Shaping a nanobody against a ferric nitrobindin-like protein

The binder covered a surface made mostly of beta strands on the ferric nitrobindin-like protein of Kineococcus radiotolerans. Glycines, alanines and larger nonpolar residues lay there among charged side chains.

Target sequence: MALPLRTDTPLTLVPLSWLLGRWEGAGVLGHPARGDSDTRFGQVVEFGHDGRDFLTYTSTTWALDEDGSTTEPLDVETGYWRPQPVDLDTPAPAEGPRPVELEVLLAHPTGVVEVLVGTARGPRIDLSSDVVARTATAHEYTAGNRMYGMVEGDLLWALDVALEGHPLRSYASARLKRVS

Starting nanobody sequence: EVQLVESGGGVVQPGGSLRLSCAASGFTFSIDFMYWYRQAAGIERELIASIFFDDSTRYVDSVKGRFTISRDNSENTMYLQMNSLRAEDTGLYYCTAAAFDSDGGVYSDVYAYWGQGTLVTVSS

Predicted starting complex, target first:
């Protein structure tokens, strides 16, 4: 394999360019309403592109014990993040960064595929499930809300889910350090 | 030692107001996510309000427009302003926080922290 070619980030992807690269860190999942103890997890997230108008996205998580050692795999998800072109002839908003409409396509090994929609405003992203499709053996996931942002160069995210007949509830959050 | 201490609960008539506080101490790093939960007798705890690292907020429908979450980072204190209180708001109110220390390794280690709760009673 030749060395990776640097390609210029397409103008459409520039508002999301802060996501590019590999991120590693930890998070907590669990919900008081579930009656479970919180589970600590490690995570790796990768965003990339090949010069076309979408990001590739992968996320892998694994459980951590009290010493921070990996105990077991937890989850993976993969997909594409599709920011929509910005019409620069439209005036910028009076406050804050210009919003960018965002579509995200995710596949989950739990038997779920989903389309999320939302916006990016600078280094802040909000997404909500638009369509959720499940196989006959999928777990009963019906909706999710996500927020992503940056603090001090770290990627932070929070996830609310509607799972197993419950309405949307806080489910997980994490903070990841850029490693490349 | 990391602690969250709630205060400000009490007895109030329907339509009244209370302001709850959650004082955070013992943190050596920033608190990234903070939340208010409540628990009525015989019911599981429910999340009612969230405040994120950029001070944006989220509320469940039953309190939207009546409750306001906020925080003062200089005092490491979160607040819940509760207006137009109703009998169904009676319960034990907890604050929680998720804070992540990413120094040194691939994994930062922080758990959700819980306070002991402060009781709100709405009765005529």
């Amino acid at each position: 394999m030749a060395l990776p070619l640097r390609t210029d980030t397409p103008l459409t992807l520039v508002p999301l360019s802060w996501l590019l690269g590999r991120w590693e860190g930890a998070g907590v999942l669990g919900h008081p309403a579930r009656g479970d103890s919180d589970t600590r997890f490690g995570q790796v997230v990768e965003f990339g592109h090949d010069g076309r108008d979408f990001l590739t996205y992968t996320s892998t998580t694994w459980a951590l014990d009290e010493d921070g050692s990996t105990t077991e795999p937890l989850d993976v998800e993969t997909g594409y993040w599709r920011p929509q072109p910005v019409d620069l002839d439209t005036p910028a908003p009076a406050e804050g960064p210009r919003p960018v409409e965002l579509e995200v396509l995710l596949a989950h090994p739990t038997g779920v595929v989903e389309v999320l929609v939302g916006t990016a405003r600078g280094p802040r992203i909000d997404l909500s499930s638009d369509v959720v499709a499940r196989t006959a053996t999928a777990h009963e996931y019906t909706a999710g809300n996500r927020m992503y942002g940056m603090v001090e160069g770290d990627l932070l995210w929070a996830l609310d889910v509607a799972l197993e007949g419950h309405p949307l509830r806080s489910y997980a959050s994490a903070r990841l350090k850029r490693v490349s | 030692e990391v602690q969250l201490v709630e205060s400000g609960g009490g007895v109030v008539q329907p339509g009244g107001s209370l302001r709850l506080s959650c004082a955070a101490s013992g943190f050596t790093f920033s608190i990234d996510f903070m939340y208010w939960y409540r628990q009525a007798a015989g019911i599981e705890r429910e999340l009612i309000a969230s405040i994120f690292f950029d001070d944006s907020t989220r509320y469940v429908d039953s309190v939207k427009g009546r409750f306001t979450i906020s925080r003062d980072n200089s005092e490491n204190t979160m607040y819940l302003q509760m207006n137009s209180l109703r009998a169904e708001d009676t319960g034990l109110y907890y604050c929680t926080a998720a804070a992540f220390d990413s120094d040194g390794g691939v994994y930062s280690d922080v758990y959700a922290y819980w306070g002991q709760g402060t009781l709100v009673t709405v009765s005529s």

All structures and outcomes here were computed, and no affinity was measured. Numbering runs sequentially along each chain, without an antibody scheme. Each round applied mutations to the working design, the best nanobody so far, within its binding loops CDR1, CDR2 and CDR3.

Round 1 combined S102D and Y107T in CDR3, with no appreciable consequence for predicted complex formation. D102 replaced a backbone hydrogen bond to target K177 with a salt bridge, but sat near the like charges of target E152 and D154. T107 gave up the tyrosine's packing against target A26, G42, W62 and L64, and its backbone bonded to target R40. Gains and losses may have cancelled in the shifted pose, and neither mutation was kept.

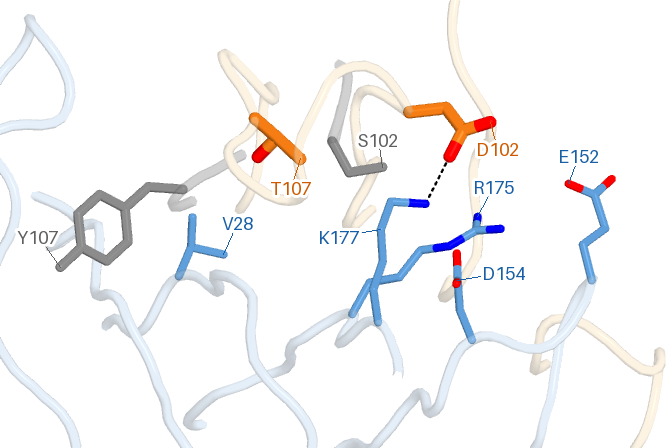
Y107T and S102D with target V28, E152, D154, R175 and K177 in blue, old side chains gray and new ones orange, and the old binder overlaid on the new pose. Only one of the repeated predictions is pictured each time, with dashes for its possible hydrogen bonds; the text counts only contacts that most of the models share.

In round 2, the computed verdict on S30D in CDR1 with Y107W was essentially unchanged binding. D30 lost the serine's hydrogen bond to target R175 and lay near the acidic target E152. W107 still rested against target G42 and W62 and added G25, suggesting that another flat ring could fit this patch. The working design stayed as it was.

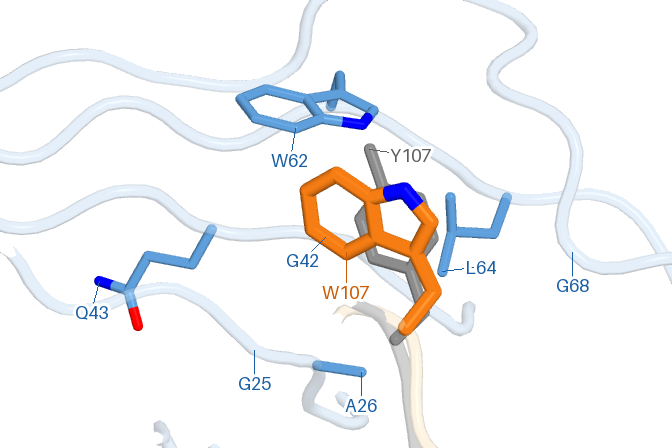
Y107W with target G25, A26, G42, W62 and L64.

According to the round 3 prediction, D54W in CDR2 and D109W in CDR3 made the binder worse at holding the target. The aspartates had formed salt bridges with target R124 and R40, respectively. W54 lay against target R124, V151 and their neighbours, while W109 found no stable partner. The added packing apparently could not repay the lost charge pairing, and both mutations were dropped.

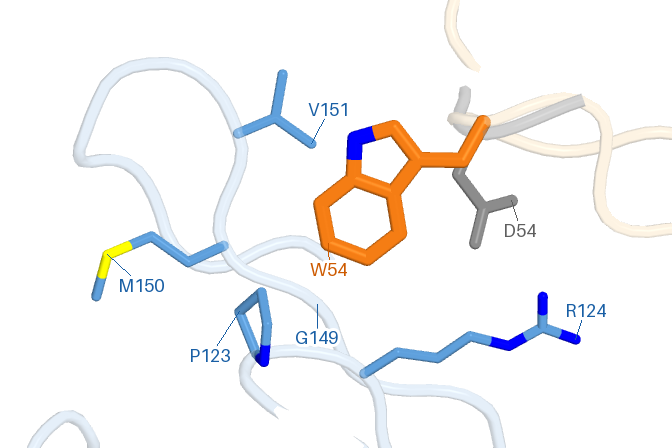
D54W with target P123, R124, G149, M150 and V151.

Round 4 tested F53W alone in CDR2, and the predicted consequence for complex formation was a loss. Tryptophan retained the phenylalanine's contacts with target M147, G149, V151 and L156 and added Y148. However, the binder moved, parting its F100 from target S173 and its S102 from target K177. The larger ring probably fitted only at the expense of CDR3, and F53 stayed.

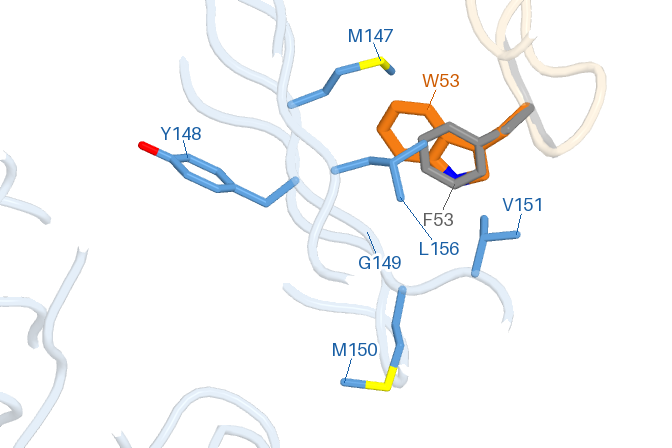
F53W with target M147, Y148, G149, V151 and L156.

The verdict on D54W with Y107N in round 5 was reduced predicted binding. W54 again exchanged the salt bridge to target R124 for packing, and the small, polar N107 left the patch around target W62. The pose changed, and binder S56 also lost its hydrogen bond to target R124. Either mutation could have been responsible, and neither was retained.

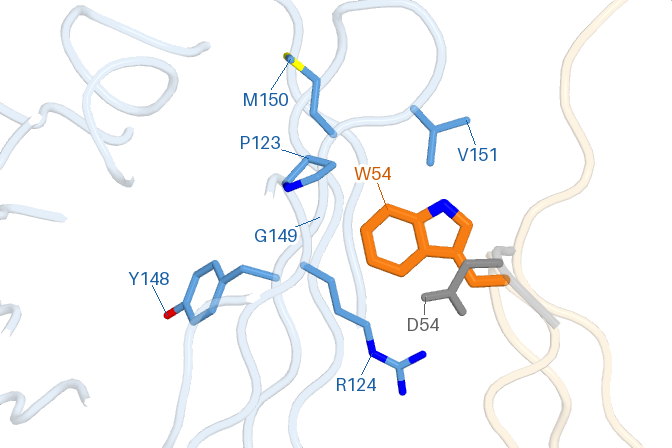
D54W with target P123, R124, Y148, G149 and V151.

In round 6, R58N in CDR2, S102D and D109S were predicted to make the binder far worse at holding the target. Salt bridges from binder R58 to target D160 and binder D109 to target R40 gave way to hydrogen bonds, although D102 paired with target K177. As the binder shifted, its F33, F52 and F53 lost contact with target A158, M147 and G149, respectively. This disturbed packing may explain the size of the loss, and the set was discarded.

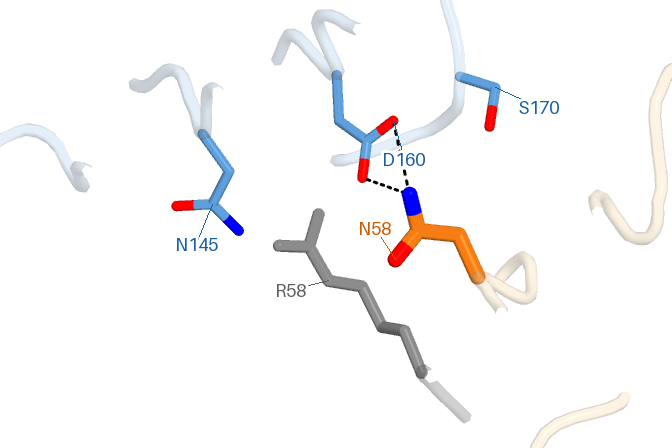
R58N with target N145, D160 and S170.

Round 7 brought together R58N, Y107T and D109S, and the modelled result for complex formation was a loss. N58 had no lasting contact, T107 only grazed target R40, and S109 settled against target V28 in an altered pose. Removing the aromatic ring along with the salt bridges to target D160 and R40 plausibly cost more than these shorter residues returned. None was carried forward.

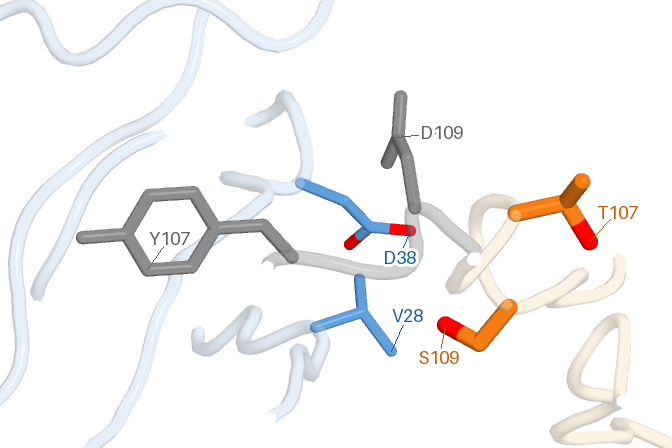
Y107T and D109S with target V28 and D38, the old binder overlaid on the new pose.

In round 8, the computed verdict on F52V in CDR2 with F100L and Y107I in CDR3 was greatly reduced binding. F52 had covered target M147, F100 had lain over target G27, S173, A174 and R175, and Y107 had met target W62. The variant could not be placed reliably and was set aside. Branched aliphatic side chains may be poor substitutes for rings on these strands.

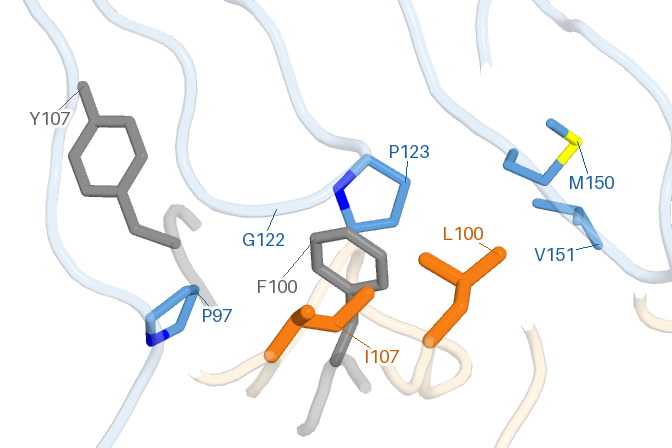
Y107I and F100L with target P97, P123, M150 and V151, the old binder overlaid on the new pose.

According to the round 9 prediction, R58N and F100Y made the binder much worse at holding the target. They removed the charge facing target D160 and added a hydroxyl to the ring beside target A174. Burying a hydroxyl without a partner can be costly, but no dependable pose emerged to support that explanation. Both were rejected.

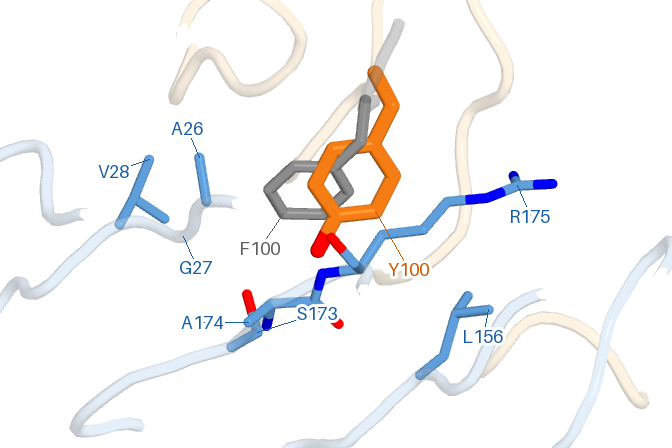
F100Y with target G27, S173, A174 and R175.

Round 10 introduced F52G, F53Y and Y107H, with a large predicted loss in complex formation. Glycine removed a ring from target M147, tyrosine added polarity to the ring that had met target V151 and L156, and histidine shrank the ring beside target W62. The new placement was too uncertain to separate these effects, and the working design remained unchanged.

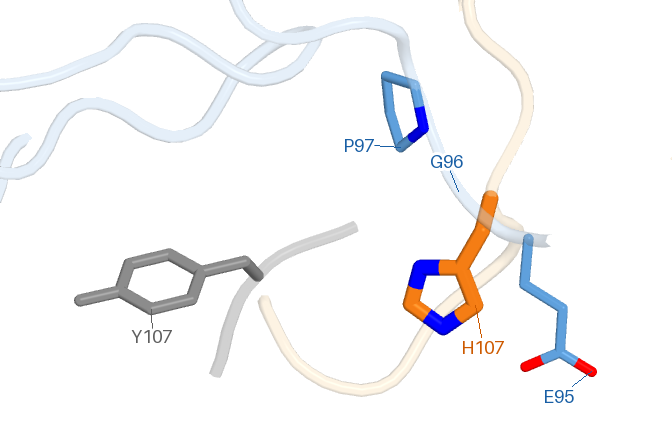
Y107H with target E95, G96 and P97, the old binder overlaid on the new pose.

The modelled verdict on Y107D, S108P and D109S in round 11 was probably reduced binding. Within CDR3, P108 packed against target G25 and A26, where serine had only skimmed A26 and R40, but D107 and S109 made no persistent contacts. The proline seemed unlikely to make up for the missing ring and salt bridge, and the set was not adopted.

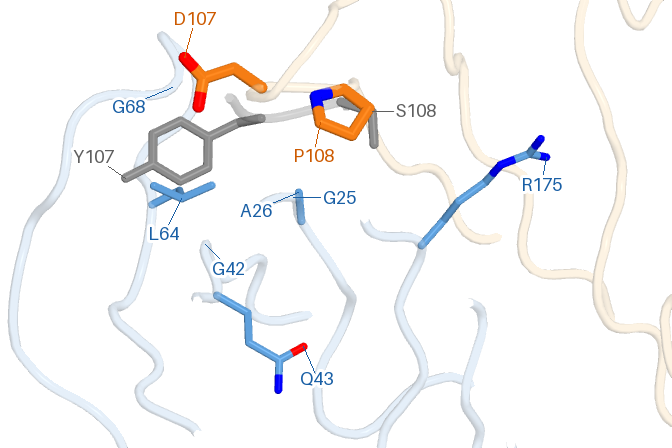
Y107D and S108P with target G25, A26, G42 and L64.

In round 12, F52Y with the CDR3 mutations S108G and A112K was predicted to make the binder better at holding the target. Y52 stayed on target M147, and G108, like the serine, only brushed target A26 and R40. K112 packed against target V28 and D38, which alanine had scarcely reached. Its length and positive charge offered a plausible reason for the gain, although it was not tested alone. All three entered the working design, despite the loss of the salt bridge from binder R58 to target D160.

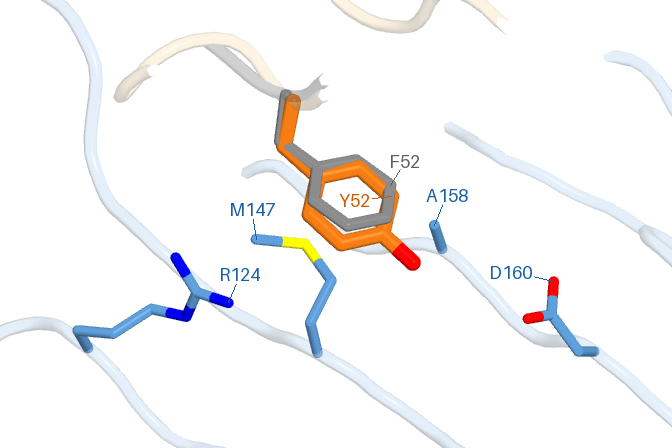
F52Y with target R124, M147, A158 and D160.

Round 13 paired S30K with A99S in CDR3, and the predicted consequence for complex formation was a slight gain. S30 had lightly touched target R175, whereas neither new residue engaged the target consistently. Binder R58 recovered its salt bridge to target D160, but contacts at the mutated positions did not explain the result. Both mutations were carried forward.

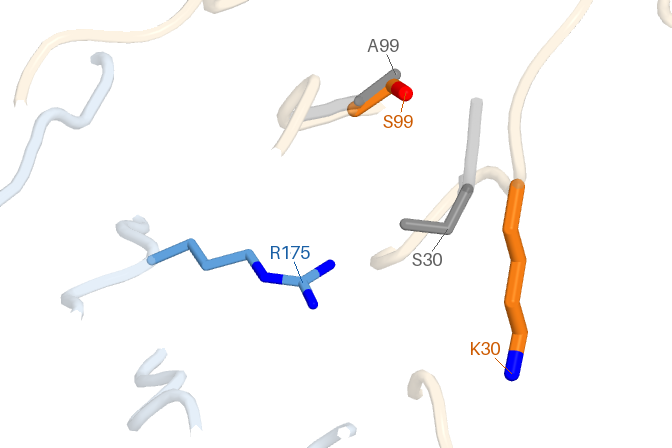
S30K and A99S with target R175.

The verdict on Y35A in CDR1, tested alone in round 14, was sharply reduced predicted binding. The tyrosine had rested against target S170, and without it the binder had no reliable placement. The ring may have both filled space at the interface and supported the neighbouring loops. Y35 was retained.

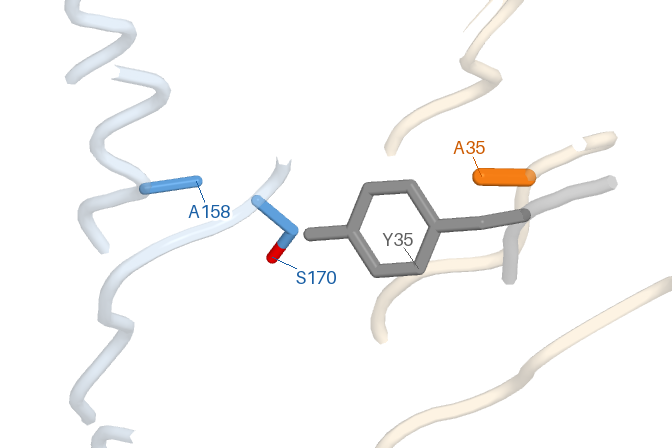
Y35A with target A158 and S170.

According to the round 15 prediction, A98T in CDR3 made the binder better at holding the target. Alanine had grazed target S173, and threonine added only a light touch on target V28. Farther along the loop, Y107 gained hydrogen bonds to target E24 and R40, and D109 re-formed a salt bridge with target R40, while binder R58 lost its pairing with target D160. The beta-branched threonine may have acted indirectly by adjusting the loop's shape. It joined the working design.

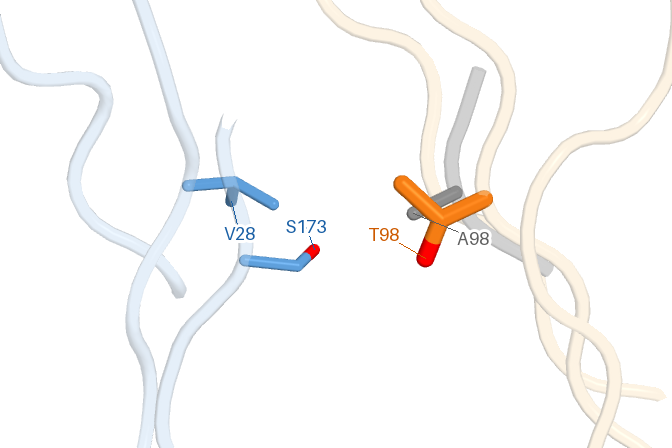
A98T with target V28 and S173.

Round 16 combined R58N and K112Q, and the computed effect on complex formation was a loss. R58 had by then packed against and hydrogen bonded to target N145, which asparagine hardly reached. Q112 still met target V28, but offered target D38 a hydrogen bond in place of the lysine's salt bridge. Lost reach, lost charge or both could account for the result, and neither mutation was kept.

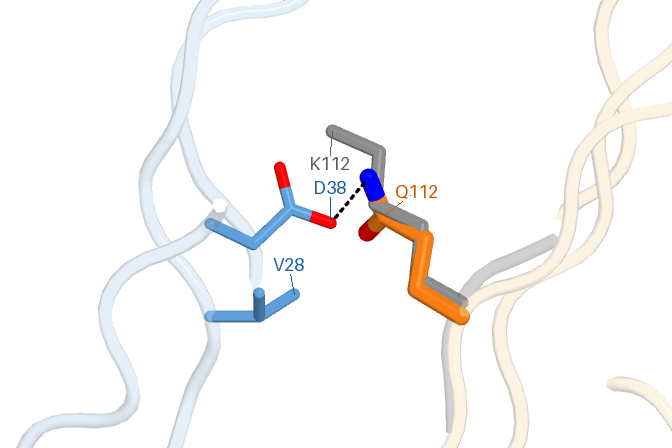
K112Q with target V28 and D38.

In round 17, the verdict on F100M with K112W was much weaker predicted binding. M100 met target S173, A174 and R175, as phenylalanine had. W112 spread beyond target V28 and D38 to L29, G30, S170 and Y171 but forfeited the salt bridge, and binder S102 and Y107 lost backbone hydrogen bonds to target K177 and R40. The broader contact may have come at the expense of the fit of CDR3. The pair was rejected.

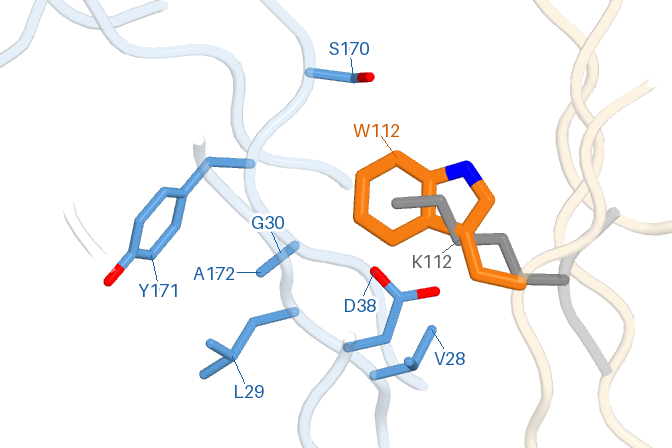
K112W with target V28, L29, G30, D38, S170 and Y171.

The best design overall was that of round 15, carrying S30K, F52Y, A98T, A99S, S108G and A112K. It had a confidently modelled interface and was predicted to bind far better than the starting nanobody.

Final nanobody sequence: EVQLVESGGGVVQPGGSLRLSCAASGFTFKIDFMYWYRQAAGIERELIASIYFDDSTRYVDSVKGRFTISRDNSENTMYLQMNSLRAEDTGLYYCTATSFDSDGGVYGDVYKYWGQGTLVTVSS

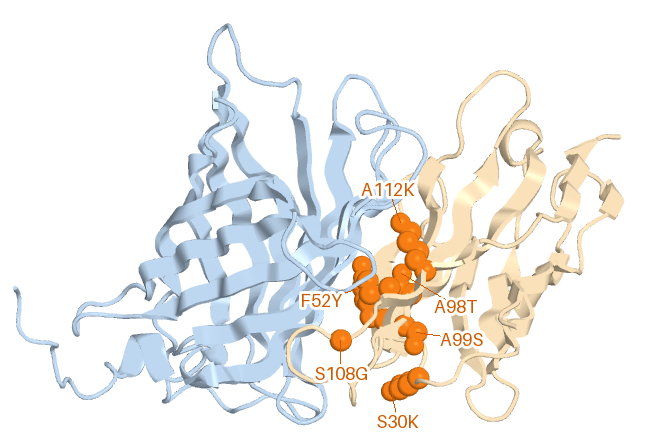
The whole final complex, with the target pale blue, the binder pale orange and side chains that differ from the start as orange spheres.

The predictions favored a binder with an aromatic centre: F33, Y52 and F53 around target M147, Y35 against target S170, and F100 along target S173 to R175. Single mutations supported keeping the ring at binder position 35, phenylalanine over tryptophan at 53, and threonine over alanine at 98. Evidence for F100 came only from combined mutations. A ring at binder position 107 suited the patch around target W62 but appeared negotiable, since a variant with threonine there held level.

Around that centre, the predictions favored complementary charges, with binder D54 facing target R124, D109 facing target R40 and K112 facing target D38. They also leaned toward the long arginine at binder position 58, although its salt bridge was dispensable. Framework residues Y37, E44 and L47 covered the region around target R169 but were never varied. The changes to avoid, by these predictions, were stripping several rings at once, neutralizing the paired charges, and replacing them with tryptophan merely to touch more of the target.